# Substitutions in an antibody Fv directed at an Mrr N-terminal domain-containing protein

The target is an Mrr N-terminal domain-containing protein from Sphingobacteriaceae, possibly represented here by a single domain.

Target sequence: MATKEQIKAEIFFSMFKRLHAPVINDIVVVGIVRALLNKKYQYHLDTDEFNTIGDELADAHLFRWNDNGQLALTAEGLAYMTRFK

Starting Fv: VH: DVQLQESGPSLVKPSQTLSLTCSVTGDLGIFQVWSWIRKFPGNRLEYMGYVNYDGDARYNPSLKSRISITRDTSKNQYYLDLNSVTTEDTATYYCANGAGTYWGQGTLVTVSA VL: DIVLTQSPATLSVTPGNSVSLSCRASQSVSLNLHWYQQKSHESPRLLIKFANRLDSGIPSRFSGSGSGTDFTLSINSVETEDFGMYFCQQVYSFPFTFGGGTKLEIK

The two are predicted to dock like this:
Amino acid sequence: MATKEQIKAEIFFSMFKRLHAPVINDIVVVGIVRALLNKKYQYHLDTDEFNTIGDELADAHLFRWNDNGQLALTAEGLAYMTRFK
Amino acid sequence: DVQLQESGPSLVKPSQTLSLTCSVTGDLGIFQVWSWIRKFPGNRLEYMGYVNYDGDARYNPSLKSRISITRDTSKNQYYLDLNSVTTEDTATYYCANGAGTYWGQGTLVTVSA
Amino acid sequence: DIVLTQSPATLSVTPGNSVSLSCRASQSVSLNLHWYQQKSHESPRLLIKFANRLDSGIPSRFSGSGSGTDFTLSINSVETEDFGMYFCQQVYSFPFTFGGGTKLEIK
């Protein structure tokens, strides 16, 4: 099983795994998040759950939804990620 | 269950500082953002600003020289200070969580000589 | 600041009929738009988040649609408890501004 906090952590980690230096407006690639959660926790993240957690991260101003319905990094989210390293 | 409650004076004189407290009971987890919003007579809503989980605040530019939003996480309380008020600051003041799911009951503050 | 323009300002409806309320943003906010209801002497109540996601406990007669600059709140078969003010809020770019509201009243 994976907690909401573990899923959020893997969302941030997926940005580093795909990108050397994430920047504002870089998107979350859901397939990478799913692969990480499956590998670490044997957990399948469905689309509805991802959207719920994405909404929570957007409510915290760490991400926002872009025109293509993707979760995109904000300035606040980028600042948080530098502490995550 | 989460509850928010605003408290503070209902009457403030012009040029004084309006100080309000938002007391929160219950647990919403990490990454919470706490907002102050006010409703003027005539049903106009204004987003005033927020304080985040790291204690960093952001203020509406229309208010930035007069507003301060702070917190005390040990008391689960969030504070609004609005300096140098005028009658134009008469409004109902609300605190809310960042998701907008929970709002306080609102407190009417009248600025009058 | 992103300006949200709500129309109409007042909408009169007989209970049982359906209505649509409009919110237009001065620039794209993508899906980052919330809808609230506020009845007299009450706090705002979140209805729809992120344009089209019904908040928990909100009746299914409420729905939201749109993206970018044009958004619609729909109420299918208005009930007497639905009368009051309706506000949109963009949560795309700070400050997270509100629309001027639509008053839904009994015809």

The site spans helical residues, including Lys8, Phe12, Asp55, Asp59, Glu76, Tyr80 and Arg83, a strand from Arg64 to Asn66, and loop residues His61, Leu62 and Asp67. All structures and effects described come from prediction, not measurement, and may not reflect real binding.

Binder residues carry H: (heavy chain) or L: (light chain), and target residues have no prefix. Numbering is sequential along each chain, not by an antibody scheme. Each design is built on and compared with the best one so far, called the reference.

## 1. L:F50Y

L:F50Y is predicted to benefit binding. In CDR-L2, L:Phe50 lies against Asp55, Ala58 and Trp65. Tyrosine keeps this packing and hydrogen-bonds to the side chain and backbone of Asp59, while L:Lys49 gains a salt bridge to Asp55. The added hydroxyl probably suits this partly acidic surface, and the design becomes the reference.

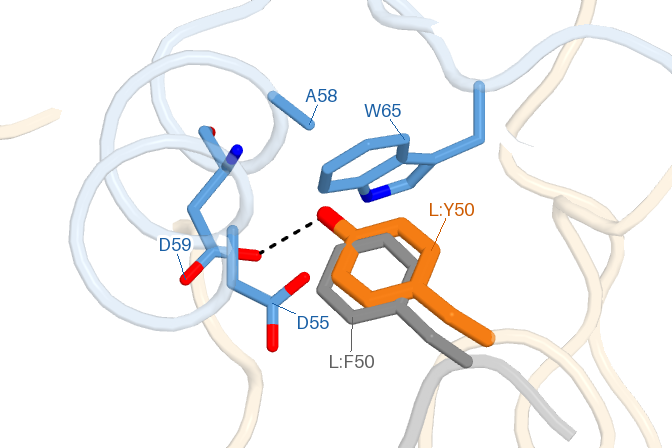
L:F50Y beside Asp55, Ala58, Asp59 and Trp65, with the old side chain gray, the new one orange and target residues blue. In every panel, a dashed line is a polar contact in that particular model; the discussion ignores those that don't recur across predictions.

## 2. L:R53Y

With L:R53Y, the binder is expected to bind much less tightly. L:Arg53, also in CDR-L2, forms a salt bridge with Asp55 and a hydrogen bond to the Asn51 backbone. The variant cannot be placed reliably, but losing the positive charge beside Asp55 is a plausible cause.

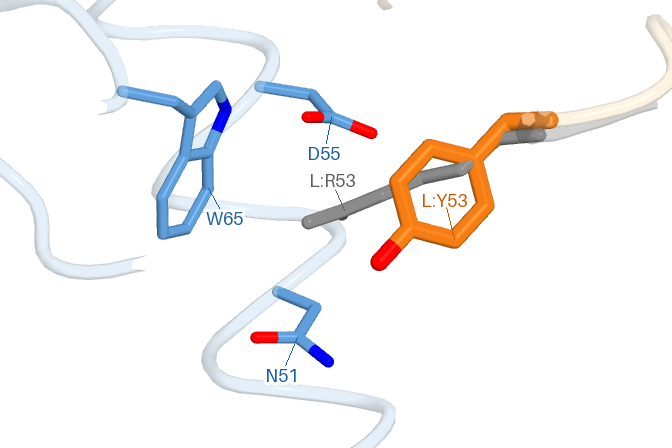
L:R53Y with Asn51, Asp55 and Trp65.

## 3. H:D54G + L:L31R

Against the reference, H:D54G + L:L31R has the advantage in predicted binding. In CDR-L1, L:Leu31 only grazes the target, whereas arginine pairs with Asp55 and rests on Trp65. In CDR-H2, glycine trades the H:Asp54 salt bridge with Arg83 for a backbone hydrogen bond, and H:Ile30 shifts from Glu5 to Tyr80 and Phe84. The added charge near Asp55 may help, though the two effects cannot be separated. Both substitutions enter the reference.

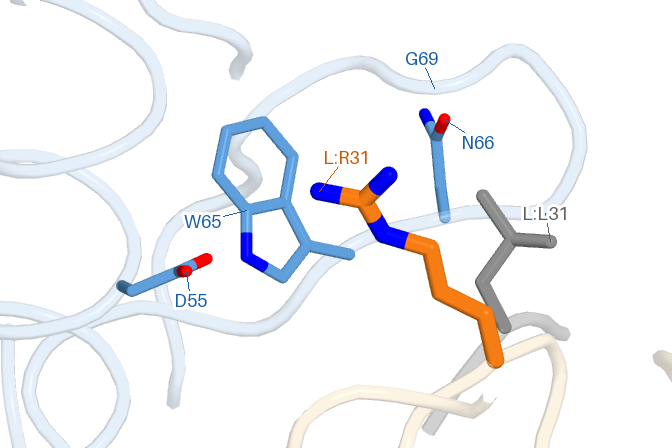
L:L31R with Asp55, Trp65, Asn66 and Gly69.

## 4. H:G29N

The computed outcome of H:G29N is negative for binding. Asparagine brings this CDR-H1 position from marginal contact into packing with Glu5, and CDR-H3 gains hydrogen bonds to Asp59. However, H:Phe31 loses Leu57 and H:Val33 loses His61. These mixed changes do not clearly explain the decline, and the reference stands.

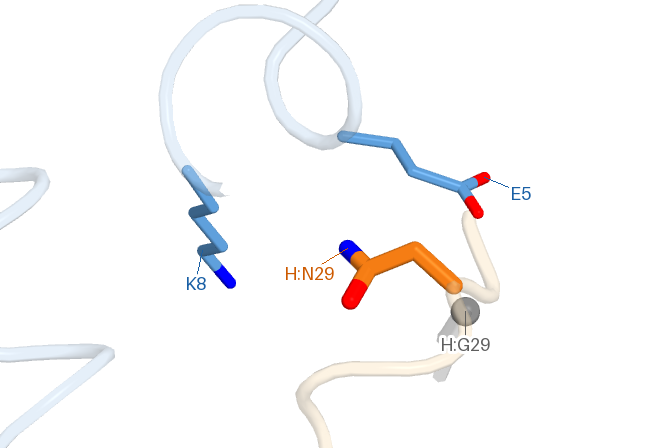
H:G29N with Glu5 and Lys8.

## 5. H:F31L

H:F31L leaves predicted binding about unchanged. H:Phe31 in CDR-H1 contacts Lys8, Ala9, Phe12, Leu57, Leu62 and Tyr80. The smaller leucine keeps only Leu62 and Tyr80, while H:Tyr50 regains a hydrogen bond to Glu76. The ring's full reach seems dispensable when a hydrophobic side chain remains, but the substitution is not carried forward.

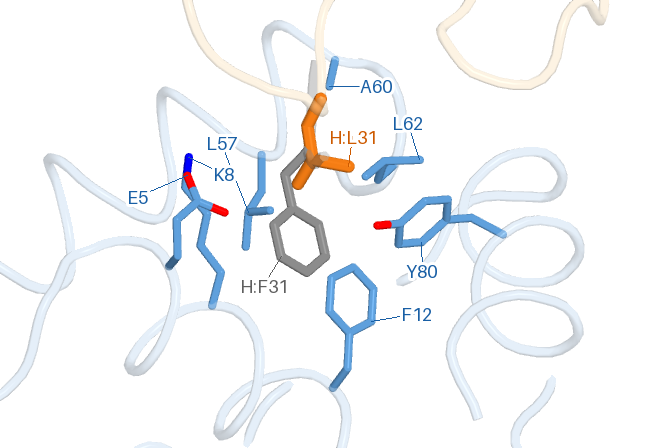
H:F31L with Lys8, Phe12, Leu57, Leu62 and Tyr80.

## 6. H:G29P + H:F31P + H:Y50F

In the model, H:G29P + H:F31P + H:Y50F associates less readily than the reference. H:Pro29 stays peripheral, H:Pro31 retains only Tyr80, and H:Ile30 loses Tyr80 and Phe84. In CDR-H2, H:Phe50 keeps His61 and adds packing on Glu76. The prolines may constrain CDR-H1 unfavorably, although no substitution is isolated.

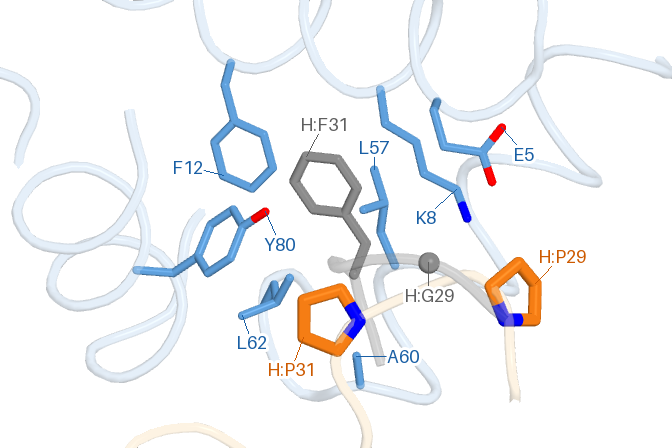
H:F31P and H:G29P with Glu5, Lys8, Phe12, Leu62 and Tyr80.

## 7. H:R58K + L:Y92E + L:F96H

For predicted binding, H:R58K + L:Y92E + L:F96H is essentially inconsequential. Lysine preserves the salt bridge from CDR-H2 to Glu76. In CDR-L3, glutamate replaces the packing and backbone hydrogen bond of L:Tyr92 with a salt bridge to Arg64, and histidine sits against His61 as phenylalanine does. Each position keeps its partner, which may explain the tie. None is adopted.

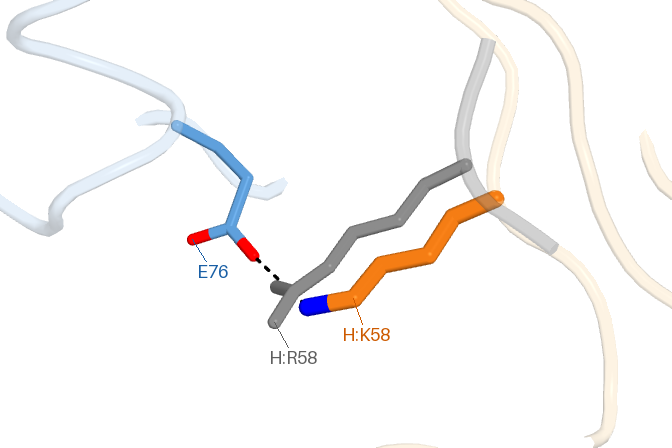
H:R58K with Glu76.

## 8. H:G29R + L:Y50L

With H:G29R + L:Y50L, modelled binding is far weaker, and no dependable complex emerges. Leucine lacks both the ring that L:Tyr50 lays on Trp65 and the hydroxyl that reaches Asp59. That loss is a likely contributor, though arginine in place of the peripheral H:Gly29 may also interfere.

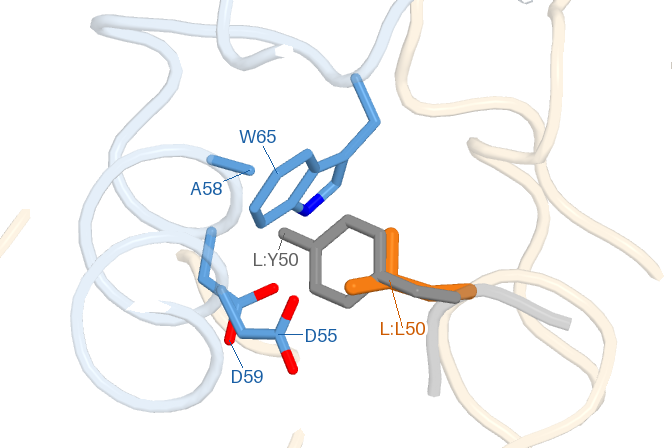
L:Y50L with Asp55, Ala58, Asp59 and Trp65.

## 9. H:A99N + L:Y92W + L:F94R

H:A99N + L:Y92W + L:F94R roughly ties with the reference in predicted binding. In CDR-H3, asparagine adds a hydrogen bond to Asp59, which alanine only packs against. L:Trp92 reproduces tyrosine's contacts with Arg64. L:Phe94 has no consistent partner, and its replacement merely brushes Glu76. The interface changes little, and the reference is kept.

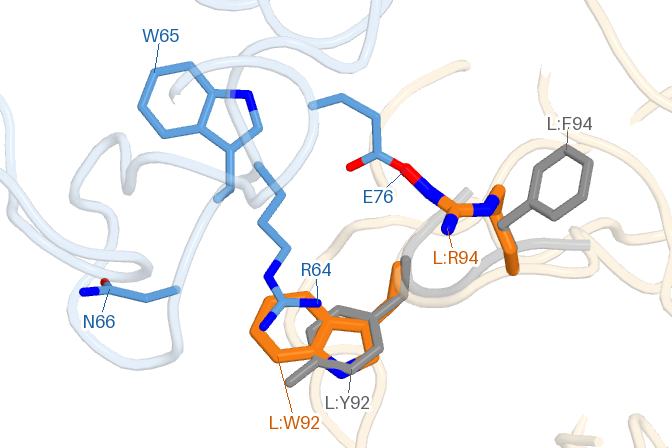
L:Y92W and L:F94R with Arg64, Trp65, Asn66 and Glu76.

## 10. H:N52L + H:G54T + L:F96Y

The computed effect of H:N52L + H:G54T + L:F96Y on binding is negative. Leucine gives up the close contact of H:Asn52 with Tyr80. Threonine packs against Tyr80 and Arg83 but loses glycine's backbone hydrogen bond, while L:Tyr96 stays on His61. A poorer CDR-H2 fit is one possible explanation.

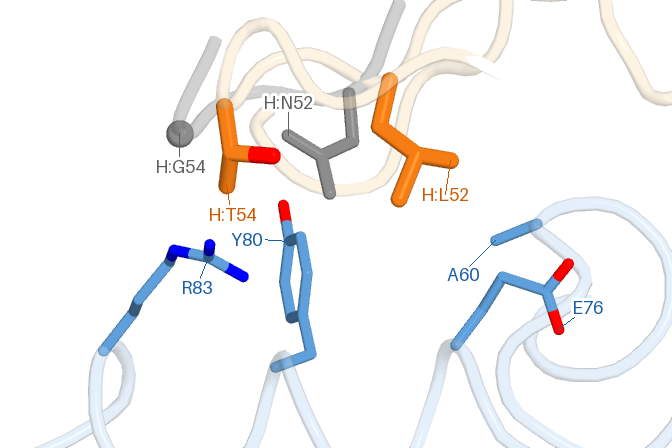
H:G54T and H:N52L with Ala60, Glu76, Tyr80 and Arg83.

## 11. H:G55Y + L:Y50L

H:G55Y + L:Y50L is predicted to make a much worse binder. H:Gly55 skims Arg83, and tyrosine there finds no lasting contact. L:Leu50 still touches Asp55 and Trp65 but loses Ala58 and the hydrogen bonds to Asp55 and Asp59, and L:Arg53 releases Asn51. Together with design 8, this points to L:Tyr50 as important, although leucine is never tested alone.

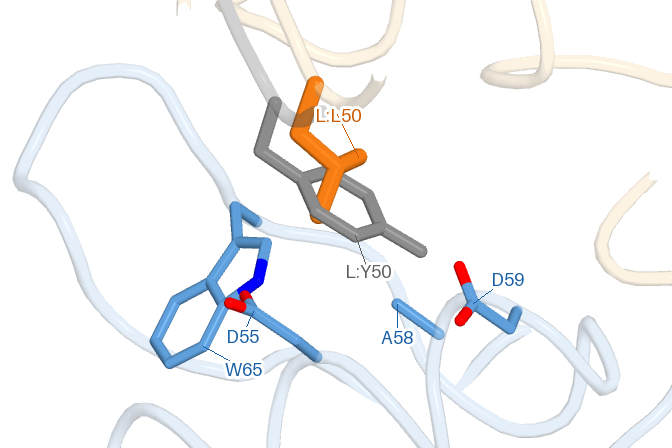
L:Y50L with Asp55, Ala58, Asp59 and Trp65.

## 12. H:F31Y + L:S30D + L:R53E

Modelled association is far poorer for H:F31Y + L:S30D + L:R53E than for the reference, and its position on the target is unresolved. L:Ser30 hydrogen-bonds to Asp67 and L:Arg53 pairs with Asp55, so both new carboxylates would face like charges. Repulsion is plausible, and the hydroxyl added to H:Phe31 may also fit its largely hydrophobic surroundings poorly.

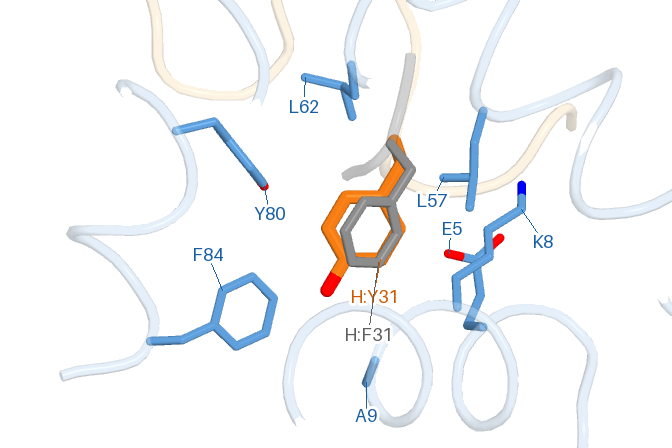
H:F31Y with Lys8, Ala9, Leu57, Leu62, Tyr80 and Phe84.

## 13. H:L28E + H:G98E + L:H34D

H:L28E + H:G98E + L:H34D is predicted to be very harmful to binding, and no reliable binding mode is found. H:Leu28 lies at the fringe of Glu5, while H:Gly98 in CDR-H3 and L:His34 in CDR-L1 border Asp59. Each substitution puts an acid near a target acid, suggesting that even lightly contacting positions can introduce repulsion.

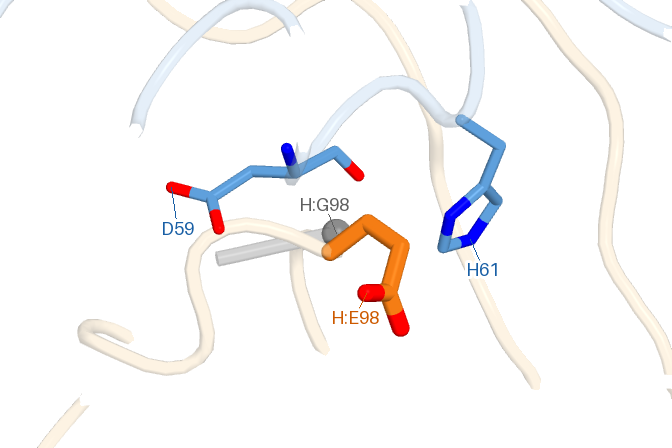
H:G98E with Asp59 and His61, the variant superimposed on the reference's pose.

## 14. H:F31Y + H:N52E + H:G55W

With H:F31Y + H:N52E + H:G55W, the binder is expected to bind far less tightly. H:Tyr31 hydrogen-bonds to Tyr80 but loses Ala9, Phe12 and Leu57. H:Glu52 gives up packing on Tyr80 and sits near the like-charged Glu76, and H:Ile30 loses Tyr80 and Phe84. New packing of H:Trp55 on Tyr80 and Arg83 apparently does not compensate.

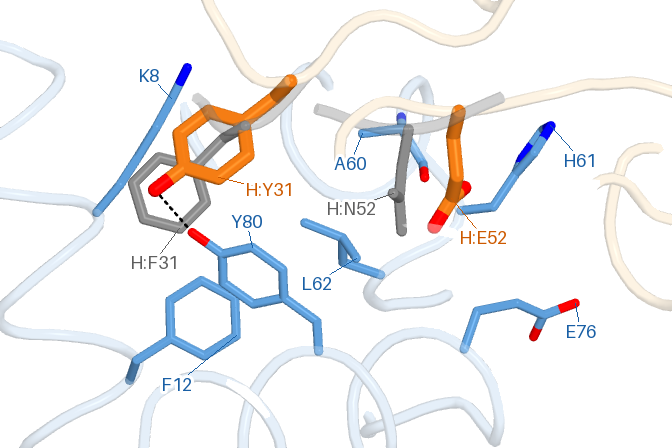
H:F31Y and H:N52E with Lys8, Phe12, Leu62, Glu76 and Tyr80.

## 15. H:G29N + L:R53K + L:F96H

Compared with the reference, H:G29N + L:R53K + L:F96H has the advantage in computed binding. H:Asn29 remains marginal to Glu5, and L:Lys53 keeps the Asp55 salt bridge while dropping Asn51. L:His96 stays against His61, which gains a hydrogen bond from framework residue H:Tyr47. H:Ile30 moves from Phe84 to Phe13, and H:Tyr50 packs on Glu76.

H:G29N alone is unfavorable in design 4, and L:F96H is part of a tie in design 7, so the gain appears to depend on context. All three enter the reference.

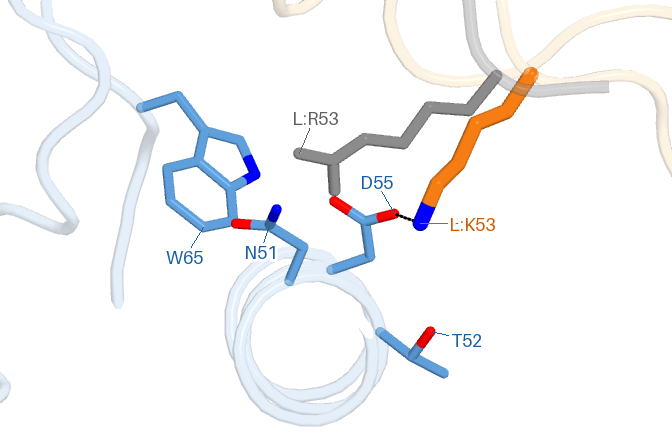
L:R53K with Asn51, Thr52, Asp55 and Trp65.

## 16. L:H96F

The computed outcome of L:H96F is strongly negative for binding. Phenylalanine still packs against His61, but the H:Tyr47 hydrogen bond to His61 disappears, as do the contacts of H:Tyr50 with Glu76 and H:Ile30 with Phe13. This single reversion shows that L:His96 matters in this background, perhaps because its smaller, polar ring lets the heavy chain settle around His61. Histidine is retained.

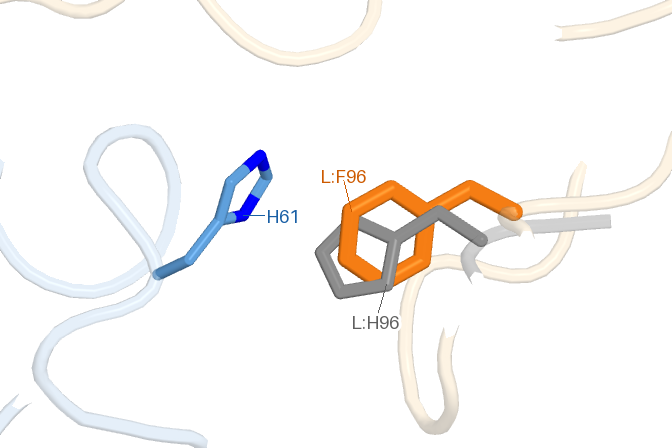
L:H96F with His61.

## 17. L:N32W

L:N32W makes for a much worse binder in the prediction, with no trustworthy placement. L:Asn32 in CDR-L1 packs against Trp65 and hydrogen-bonds to its backbone. Tryptophan probably cannot keep this bond and may be too bulky beside the strand.

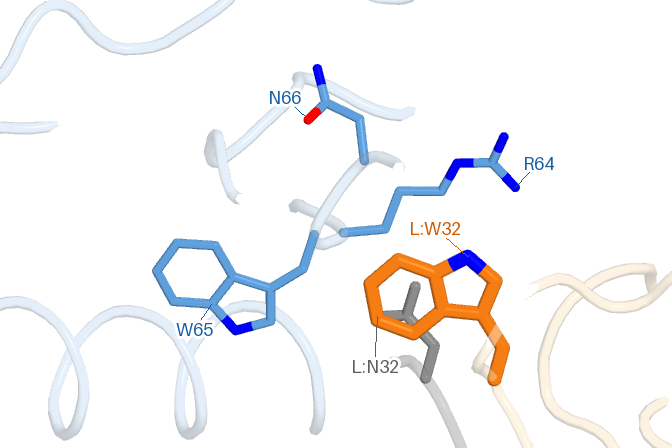
L:N32W with Arg64, Trp65 and Asn66.

## Final design and what the predictions favor

Design 15 is the best overall. It carries H:G29N + H:D54G + L:L31R + L:F50Y + L:R53K + L:F96H, has a confidently modelled interface, and is predicted to bind far better than the starting Fv.

Final Fv: VH: DVQLQESGPSLVKPSQTLSLTCSVTGDLNIFQVWSWIRKFPGNRLEYMGYVNYGGDARYNPSLKSRISITRDTSKNQYYLDLNSVTTEDTATYYCANGAGTYWGQGTLVTVSA VL: DIVLTQSPATLSVTPGNSVSLSCRASQSVSRNLHWYQQKSHESPRLLIKYANKLDSGIPSRFSGSGSGTDFTLSINSVETEDFGMYFCQQVYSFPHTFGGGTKLEIK

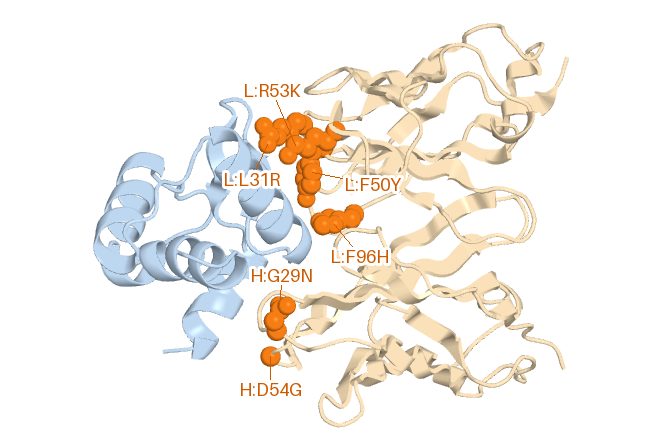
The final complex, with the target pale blue, the binder pale orange and side chains that differ from the start as orange spheres.

The predictions favor a light chain that complements the Asp55, Asp59 and Trp65 surface. This means tyrosine at L:50 for packing and hydrogen bonding, and positive side chains at L:31 and L:53. Small polar residues, L:Ser30 and L:Asn32, suit Asp67 and the adjoining strand. Against His61, histidine is favored over phenylalanine at L:96 in the final background, while L:92 appears tolerant of different ways of engaging Arg64.

On the heavy chain, the preferred design places hydrophobic H:Ile30 and H:Phe31 against Phe12, Phe13, Leu57 and Leu62, with leucine tolerated at H:31 in an earlier background. H:Asn52 meets Tyr80, H:Gly54 and H:Asp56 engage Arg83, and a positive side chain at H:58 pairs with Glu76.

The predictions disfavor aromatic replacements for L:Asn32 and L:Arg53. On the less direct evidence of combined substitutions, they also disfavor leucine at L:50, prolines in CDR-H1, tyrosine at H:31, and new acids facing Asp55, Asp59, Asp67 or Glu76.